Mutations in a minibinder against a bacterial thioesterase domain-containing protein

The target was a bacterial thioesterase domain-containing protein.

Target sequence: MPFCEVLGLTVVEASAEKVVATVEWAEERTTVFGGLHGGYVMAVADSTGALCAARNLPEGAGTSTIESKTNFLRPITEGTATVTSRPVHVGRTTIVVQTEVVRDDGKTVAITTQTQIVFPNLT

Starting minibinder sequence: SLVRPGERLLGRREAGFPRDSKDIPALRKWVAEVNADNRDDDRFLRATLVFDPASDRWWFTIVLLERQ

This is the structural model for those sequences.
Amino acid sequence: MPFCEVLGLTVVEASAEKVVATVEWAEERTTVFGGLHGGYVMAVADSTGALCAARNLPEGAGTSTIESKTNFLRPITEGTATVTSRPVHVGRTTIVVQTEVVRDDGKTVAITTQTQIVFPNLT
Amino acid sequence: SLVRPGERLLGRREAGFPRDSKDIPALRKWVAEVNADNRDDDRFLRATLVFDPASDRWWFTIVLLERQ
């Protein structure tokens, strides 16, 4: 996934049950107040969640996000964020994935829940 | 309208396809399957595939709905 490279995602683990990735705090990814930009956090969570959904697709099926909501709980102003996505529903036409973004001190930065459409292989 | 009284729109996706797209049969089948789902789920998909002569395109639309 080329966008994962742009985001600076390092995938640590990937399976149907869980995807774990990391990103680093960097000044170019921040707001004027020094925390990681909410849009960047959303993009990281969405991408990791989409990888998780992809690991649950039937062969040849595609997926796209139709709904996503992020609750921002705490800023992250330094260090490494650990991003963990797990499926909470795997259906025939939808997959729901929940993602947590966690700081080095174990505190949660954000929680994202996203609904992925499952549709047929298209050309 | 794809949203009916008593339903809340949670999400929407759409795409246009050329008149002669090879994907239309698969999309038509998928739309029929999605719309025929009779489960009483609180959240569900509804979809359409409609040819628009003005744009010379098929318009594929999917909505995620919540039953109120």

Every structure here was computed, and every binding outcome was predicted from a modelled interface rather than measured.

The first candidate, p.Arg43Tyr, scored level with the starting design, which remained the baseline. Arg43, on the binder's second strand, had formed a salt bridge with target Glu67. Uncharged tyrosine made no lasting contact, and the binder adopted a different pose, so the value of the bridge itself was hard to judge.

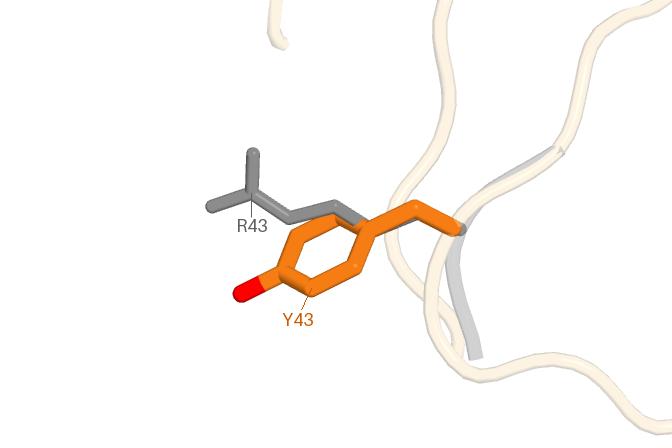
The p.Arg43Tyr site with the old binder laid onto the new pose, old side chain gray and new orange; target residues, blue in close-ups, are too distant to appear here. The close-ups each come from a single predicted structure, whose polar contacts are dashed; some don't hold up in repeat predictions, and the text doesn't count them.

With p.Asp23Ser, predicted affinity decreased. Asp23, in the binder's first helix, had rested against target Leu122 and Thr123 and hydrogen-bonded to both the backbone and side chain of Thr123. Serine may have been too short to do the same, although this candidate could not be placed reliably on the target.

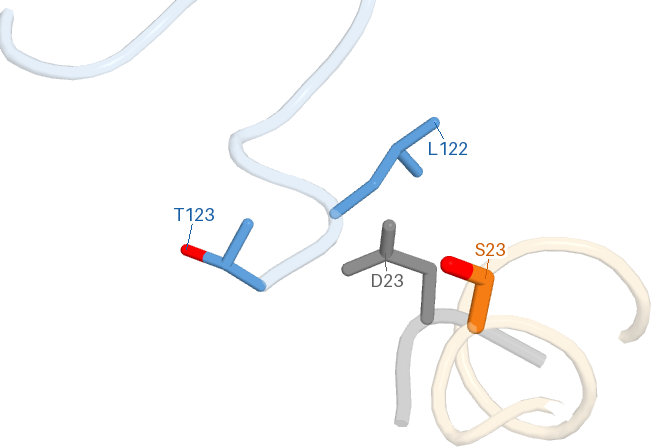
The p.Asp23Ser site with target Leu122 and Thr123.

In the same helix, p.Ala26Thr outperformed the baseline in silico and was carried forward. Alanine had only grazed target Pro120, whereas the larger threonine settled against it, probably covering more of the nonpolar ring. Elsewhere, target Ile117 gained contact with binder Leu45 and lost it with binder Trp30.

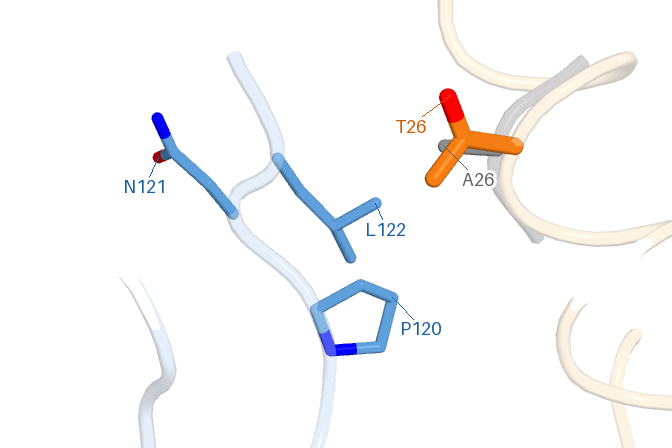
The p.Ala26Thr site with target Pro120, Asn121 and Leu122.

The loop mutation p.Arg39Leu scored far below the new baseline. Binder Arg39 had hydrogen-bonded to target His89 and Thr94, and the leucine candidate had no dependable pose. Either the missing bonds or a greasy side chain in polar surroundings could have been responsible; this candidate alone could not separate the two.

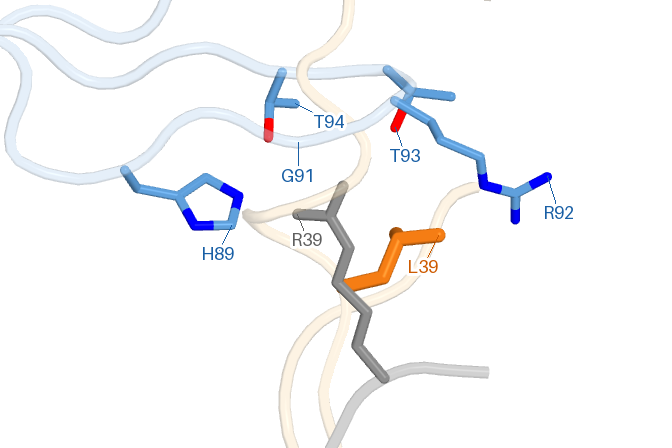
The p.Arg39Leu candidate laid onto the earlier pose, with target His89 and Gly91 through Thr94.

Predicted binding was essentially unchanged by p.Asp23Asn, and the baseline kept aspartate. Asparagine stopped packing against target Thr123 but preserved the hydrogen bonds to it and the contact with Leu122. Set beside serine, this suggested that reach and hydrogen bonding mattered more than negative charge.

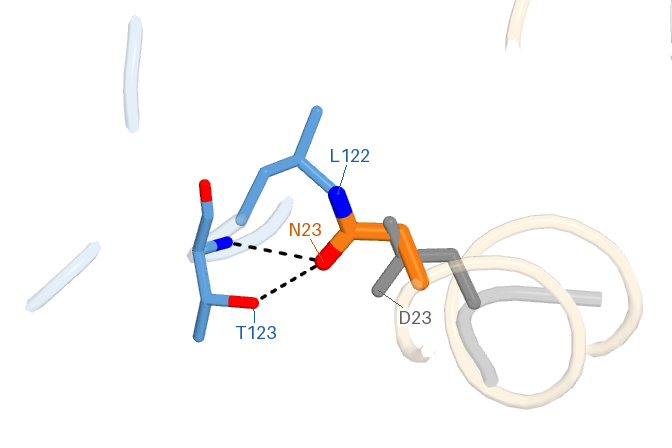
The p.Asp23Asn site with target Leu122 and Thr123.

On the binder's third strand, p.Ile62Tyr gave a poorer predicted binder. Isoleucine had leaned on target Ile117, and tyrosine reached Ile66 as well. However, binder Leu10 lost its packing with target Glu67, as did binder Trp30 with target Val118. The bulky ring may have added local contact at the expense of the wider fit.

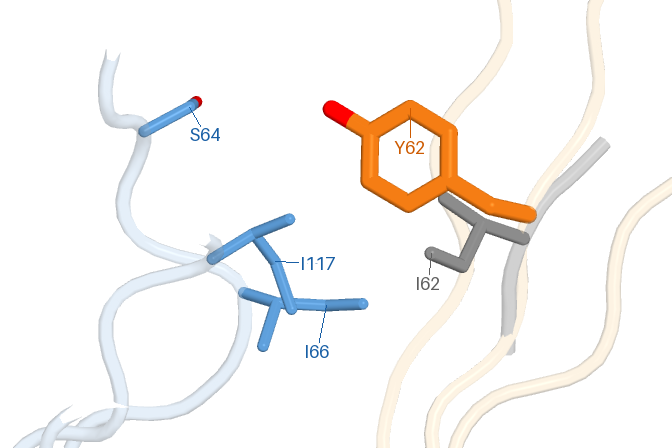
The p.Ile62Tyr site with target Ser64, Ile66 and Ile117.

The candidate p.Arg39Asp scored about the same as the baseline and was not kept. The hydrogen bonds to target His89 and Thr94 disappeared without replacement, and binder Trp30 stopped packing against target Val118. Those bonds therefore looked dispensable, making leucine's hydrophobic character the likelier cause of its penalty in this loop.

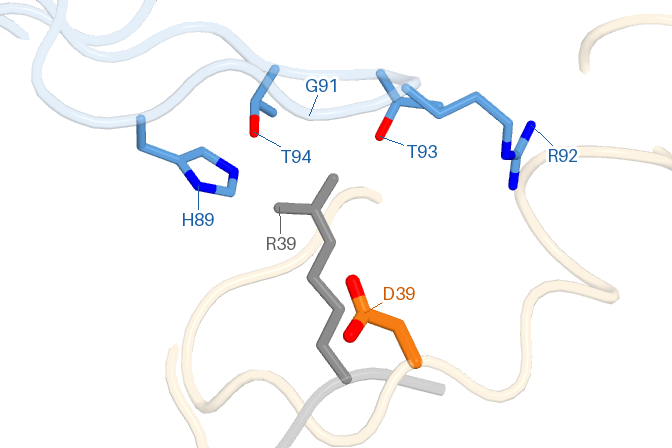
The p.Arg39Asp site with target His89 and Gly91 through Thr94.

With p.Arg43His, predicted affinity held roughly steady, and arginine stayed. Histidine gave up the salt bridge to target Glu67 and found no stable partner. Salt bridges often yield little net benefit because both charges must shed water to pair, which may have been the case here.

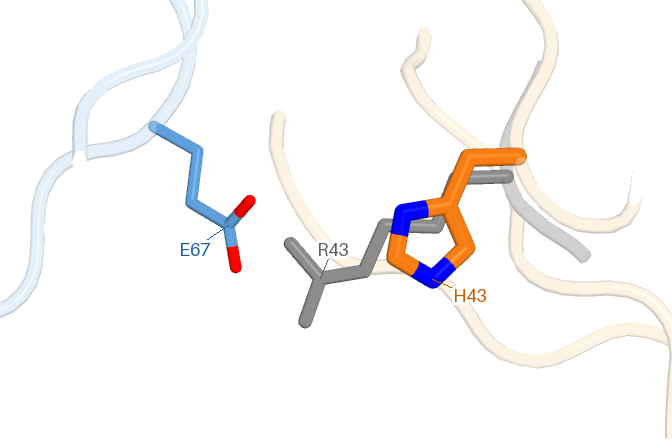
The p.Arg43His site with target Glu67.

On the binder's first strand, p.Ala15Phe improved predicted binding and joined Thr26 in the baseline. Alanine had made no persistent contact, but phenylalanine met target Phe119, plausibly burying nonpolar surface between the rings. Neighbouring contacts shifted too: binder Arg13 and Trp30 gained packing with target Ile117, and binder Phe60 with Phe119. In exchange, Trp30 lost packing with target Val118 and Phe119, and binder Leu45 with Ile117.

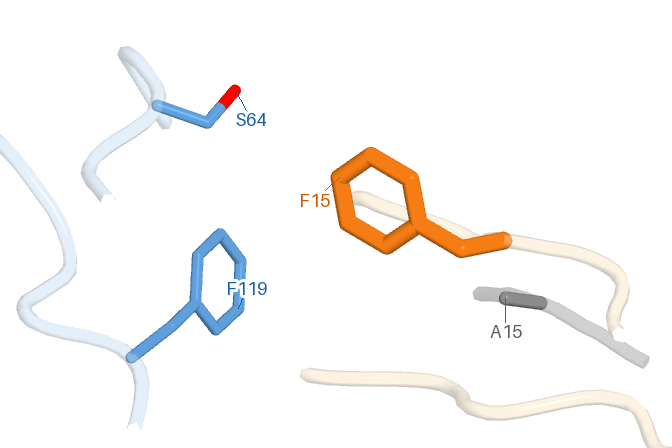
The p.Ala15Phe site with target Ser64 and Phe119.

Predicted affinity decreased sharply with p.Arg13Tyr. Arg13, also on the first strand, had hydrogen-bonded to target Ser64 and the backbone of Thr65 while lying against Ile66 and Ile117. Arginine suited that mixed surface by offering a flexible hydrocarbon stem and a polar tip. A rigid ring probably could not match it, but no trustworthy pose emerged to check this.

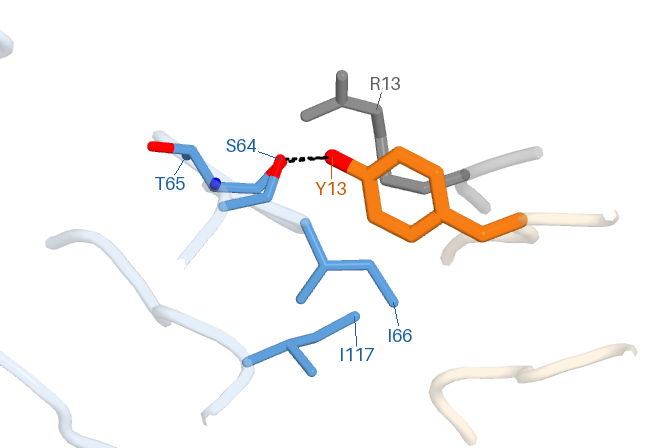
The p.Arg13Tyr site with target Ser64, Thr65, Ile66 and Ile117.

Tried again with Phe15 present, p.Ile62Tyr greatly underperformed in silico. Isoleucine had by now been touching target Ile66, Ile117 and Phe119, and tyrosine retained only the isoleucines. Binder Phe15 also lost Phe119, and binder Arg13 lost Ile66 and Ile117, although binder Leu45 gained Ile117. The mutation seemed to cost more once there was a closer fit around it to disturb.

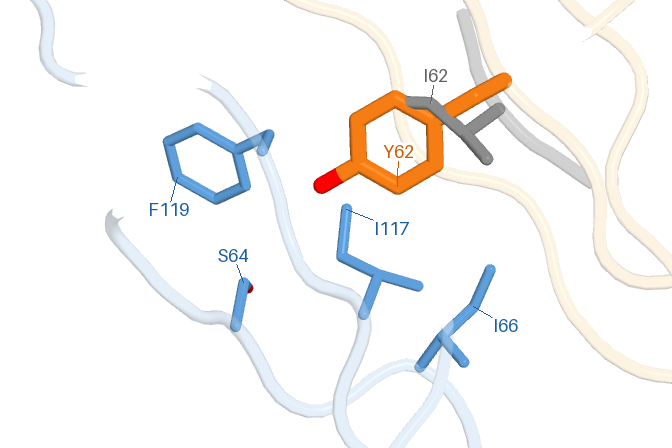
The p.Ile62Tyr site with target Ser64, Ile66, Ile117 and Phe119.

The mutation p.Arg43Lys left predicted binding about where it was and was not adopted. Lysine kept the positive charge but only brushed target Glu67. As with tyrosine and histidine, losing the salt bridge carried no evident cost.

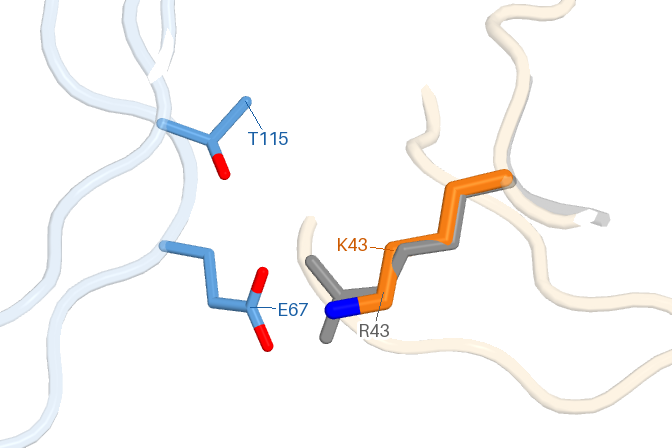
The p.Arg43Lys site with target Glu67 and Thr115.

The third-strand candidate p.Phe60Leu was a better predicted binder and became the baseline. Phenylalanine had pressed against target Phe119, whereas leucine scarcely reached it, and binder Trp30 regained its own contact with that ring. The smaller side chain may have relieved crowding among the aromatic residues gathered there.

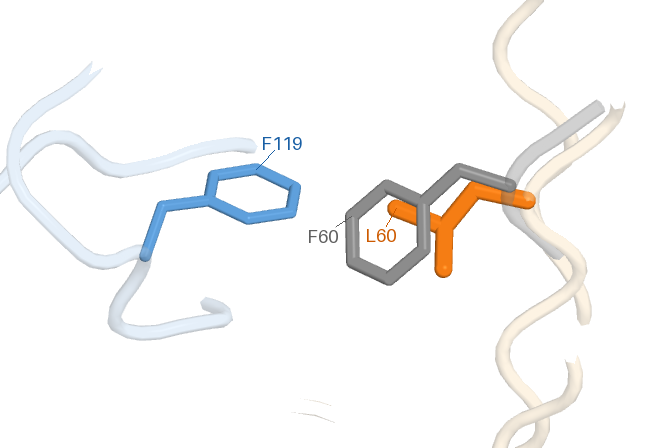
The p.Phe60Leu site with target Phe119.

On the second strand, p.Leu45Arg greatly reduced predicted binding. Leucine had sat against target Thr93 and Thr94; arginine retained only Thr94, adding a hydrogen bond to it. Binder Val34 picked up Thr93, while binder Trp30 lost target Ile117. The new bond apparently did not repay the cost of putting a long, charged side chain where a compact nonpolar one had fitted.

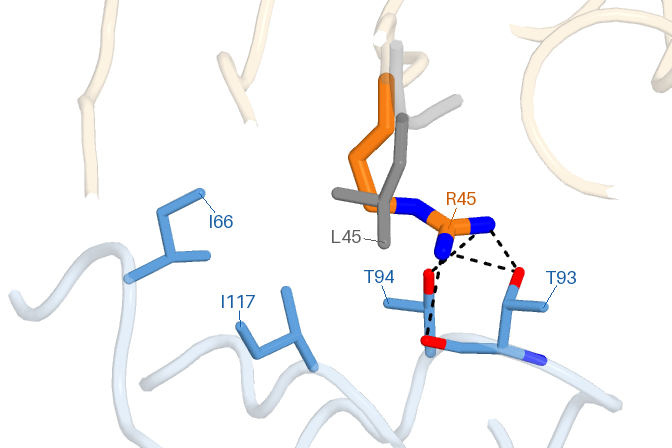
The p.Leu45Arg site with target Ile66, Thr93, Thr94 and Ile117.

The candidate p.Arg13Met scored far below the baseline. Methionine lay against target Ser64 and Ile66 but lacked arginine's hydrogen bonds to Ser64 and Thr65 and its contact with Ile117. Together with the tyrosine result, this implied that neither a flexible chain nor a polar tip sufficed alone.

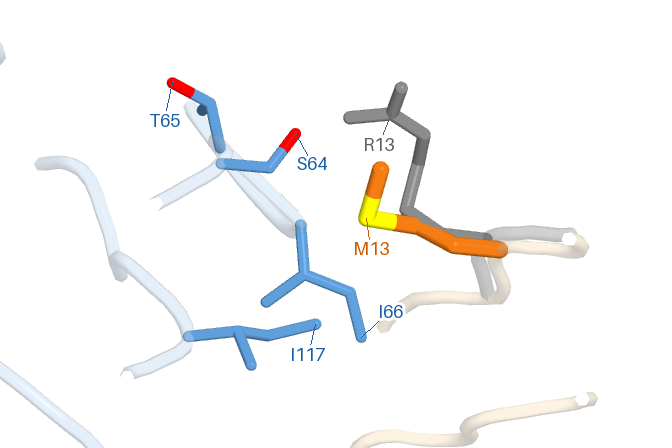
The p.Arg13Met site with target Ser64, Thr65, Ile66 and Ile117.

Back in the first helix, p.Asp23Met underperformed in silico. Methionine still touched target Leu122 but lost all of aspartate's contacts with Thr123, and binder Leu27 parted from Leu122. This fitted the serine and asparagine results: hydrogen bonds to Thr123 probably helped hold the target's terminal segment against the helix.

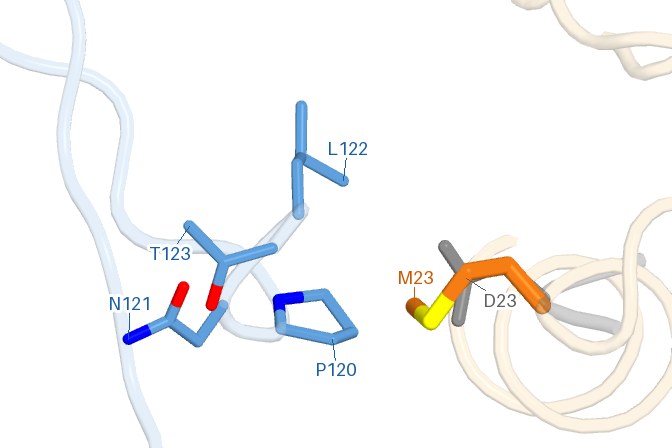
The p.Asp23Met site with target Pro120 through Thr123.

On the first strand, p.Arg12Glu made no appreciable difference to predicted affinity, and the baseline stood. Both side chains merely skimmed target Ile66, so the position was presumably too peripheral for a charge reversal to matter.

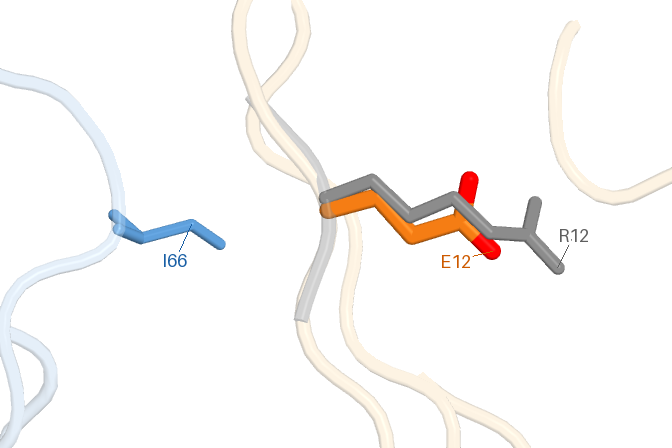
The p.Arg12Glu site with target Ile66.

The best design of the series was p.Ala15Phe/p.Ala26Thr/p.Phe60Leu. It scored far above the starting design, and its interface was predicted with confidence.

Final sequence: SLVRPGERLLGRREFGFPRDSKDIPTLRKWVAEVNADNRDDDRFLRATLVFDPASDRWWLTIVLLERQ

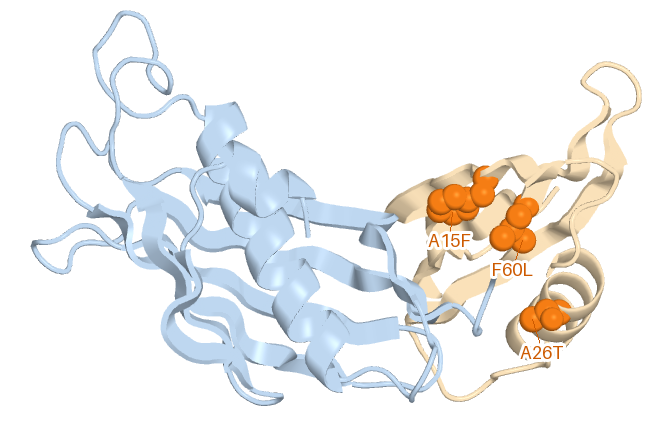
The whole final complex, target pale blue and binder pale orange, with the side chains changed by p.Ala15Phe/p.Ala26Thr/p.Phe60Leu as orange spheres.

Overall, the predictions favored a binder that covered the target's nonpolar strand surface at Ile66, Ile117 and Phe119 without crowding it. On the binder, that meant an aromatic ring at position 15, leucine over phenylalanine at 60 and isoleucine over tyrosine at 62, with nonpolar Leu45 nearby against target Thr93 and Thr94. Binder Trp30 and Leu64 also lined this surface, with Trp30 hydrogen-bonding to the backbone of target Val118, but neither was varied.

Around that surface, the predictions strongly favored binder Arg13 for its bonds to target Ser64 and Thr65. They also preferred aspartate or asparagine at binder position 23 to hold target Thr123, and threonine at 26 against target Pro120 and Leu122. Binder positions 12 and 43 tolerated the mutations tried, and 39 accepted either charge. The choices to avoid, by these predictions, were tyrosine or methionine at 13, serine or methionine at 23, leucine at 39, arginine at 45 and tyrosine at 62.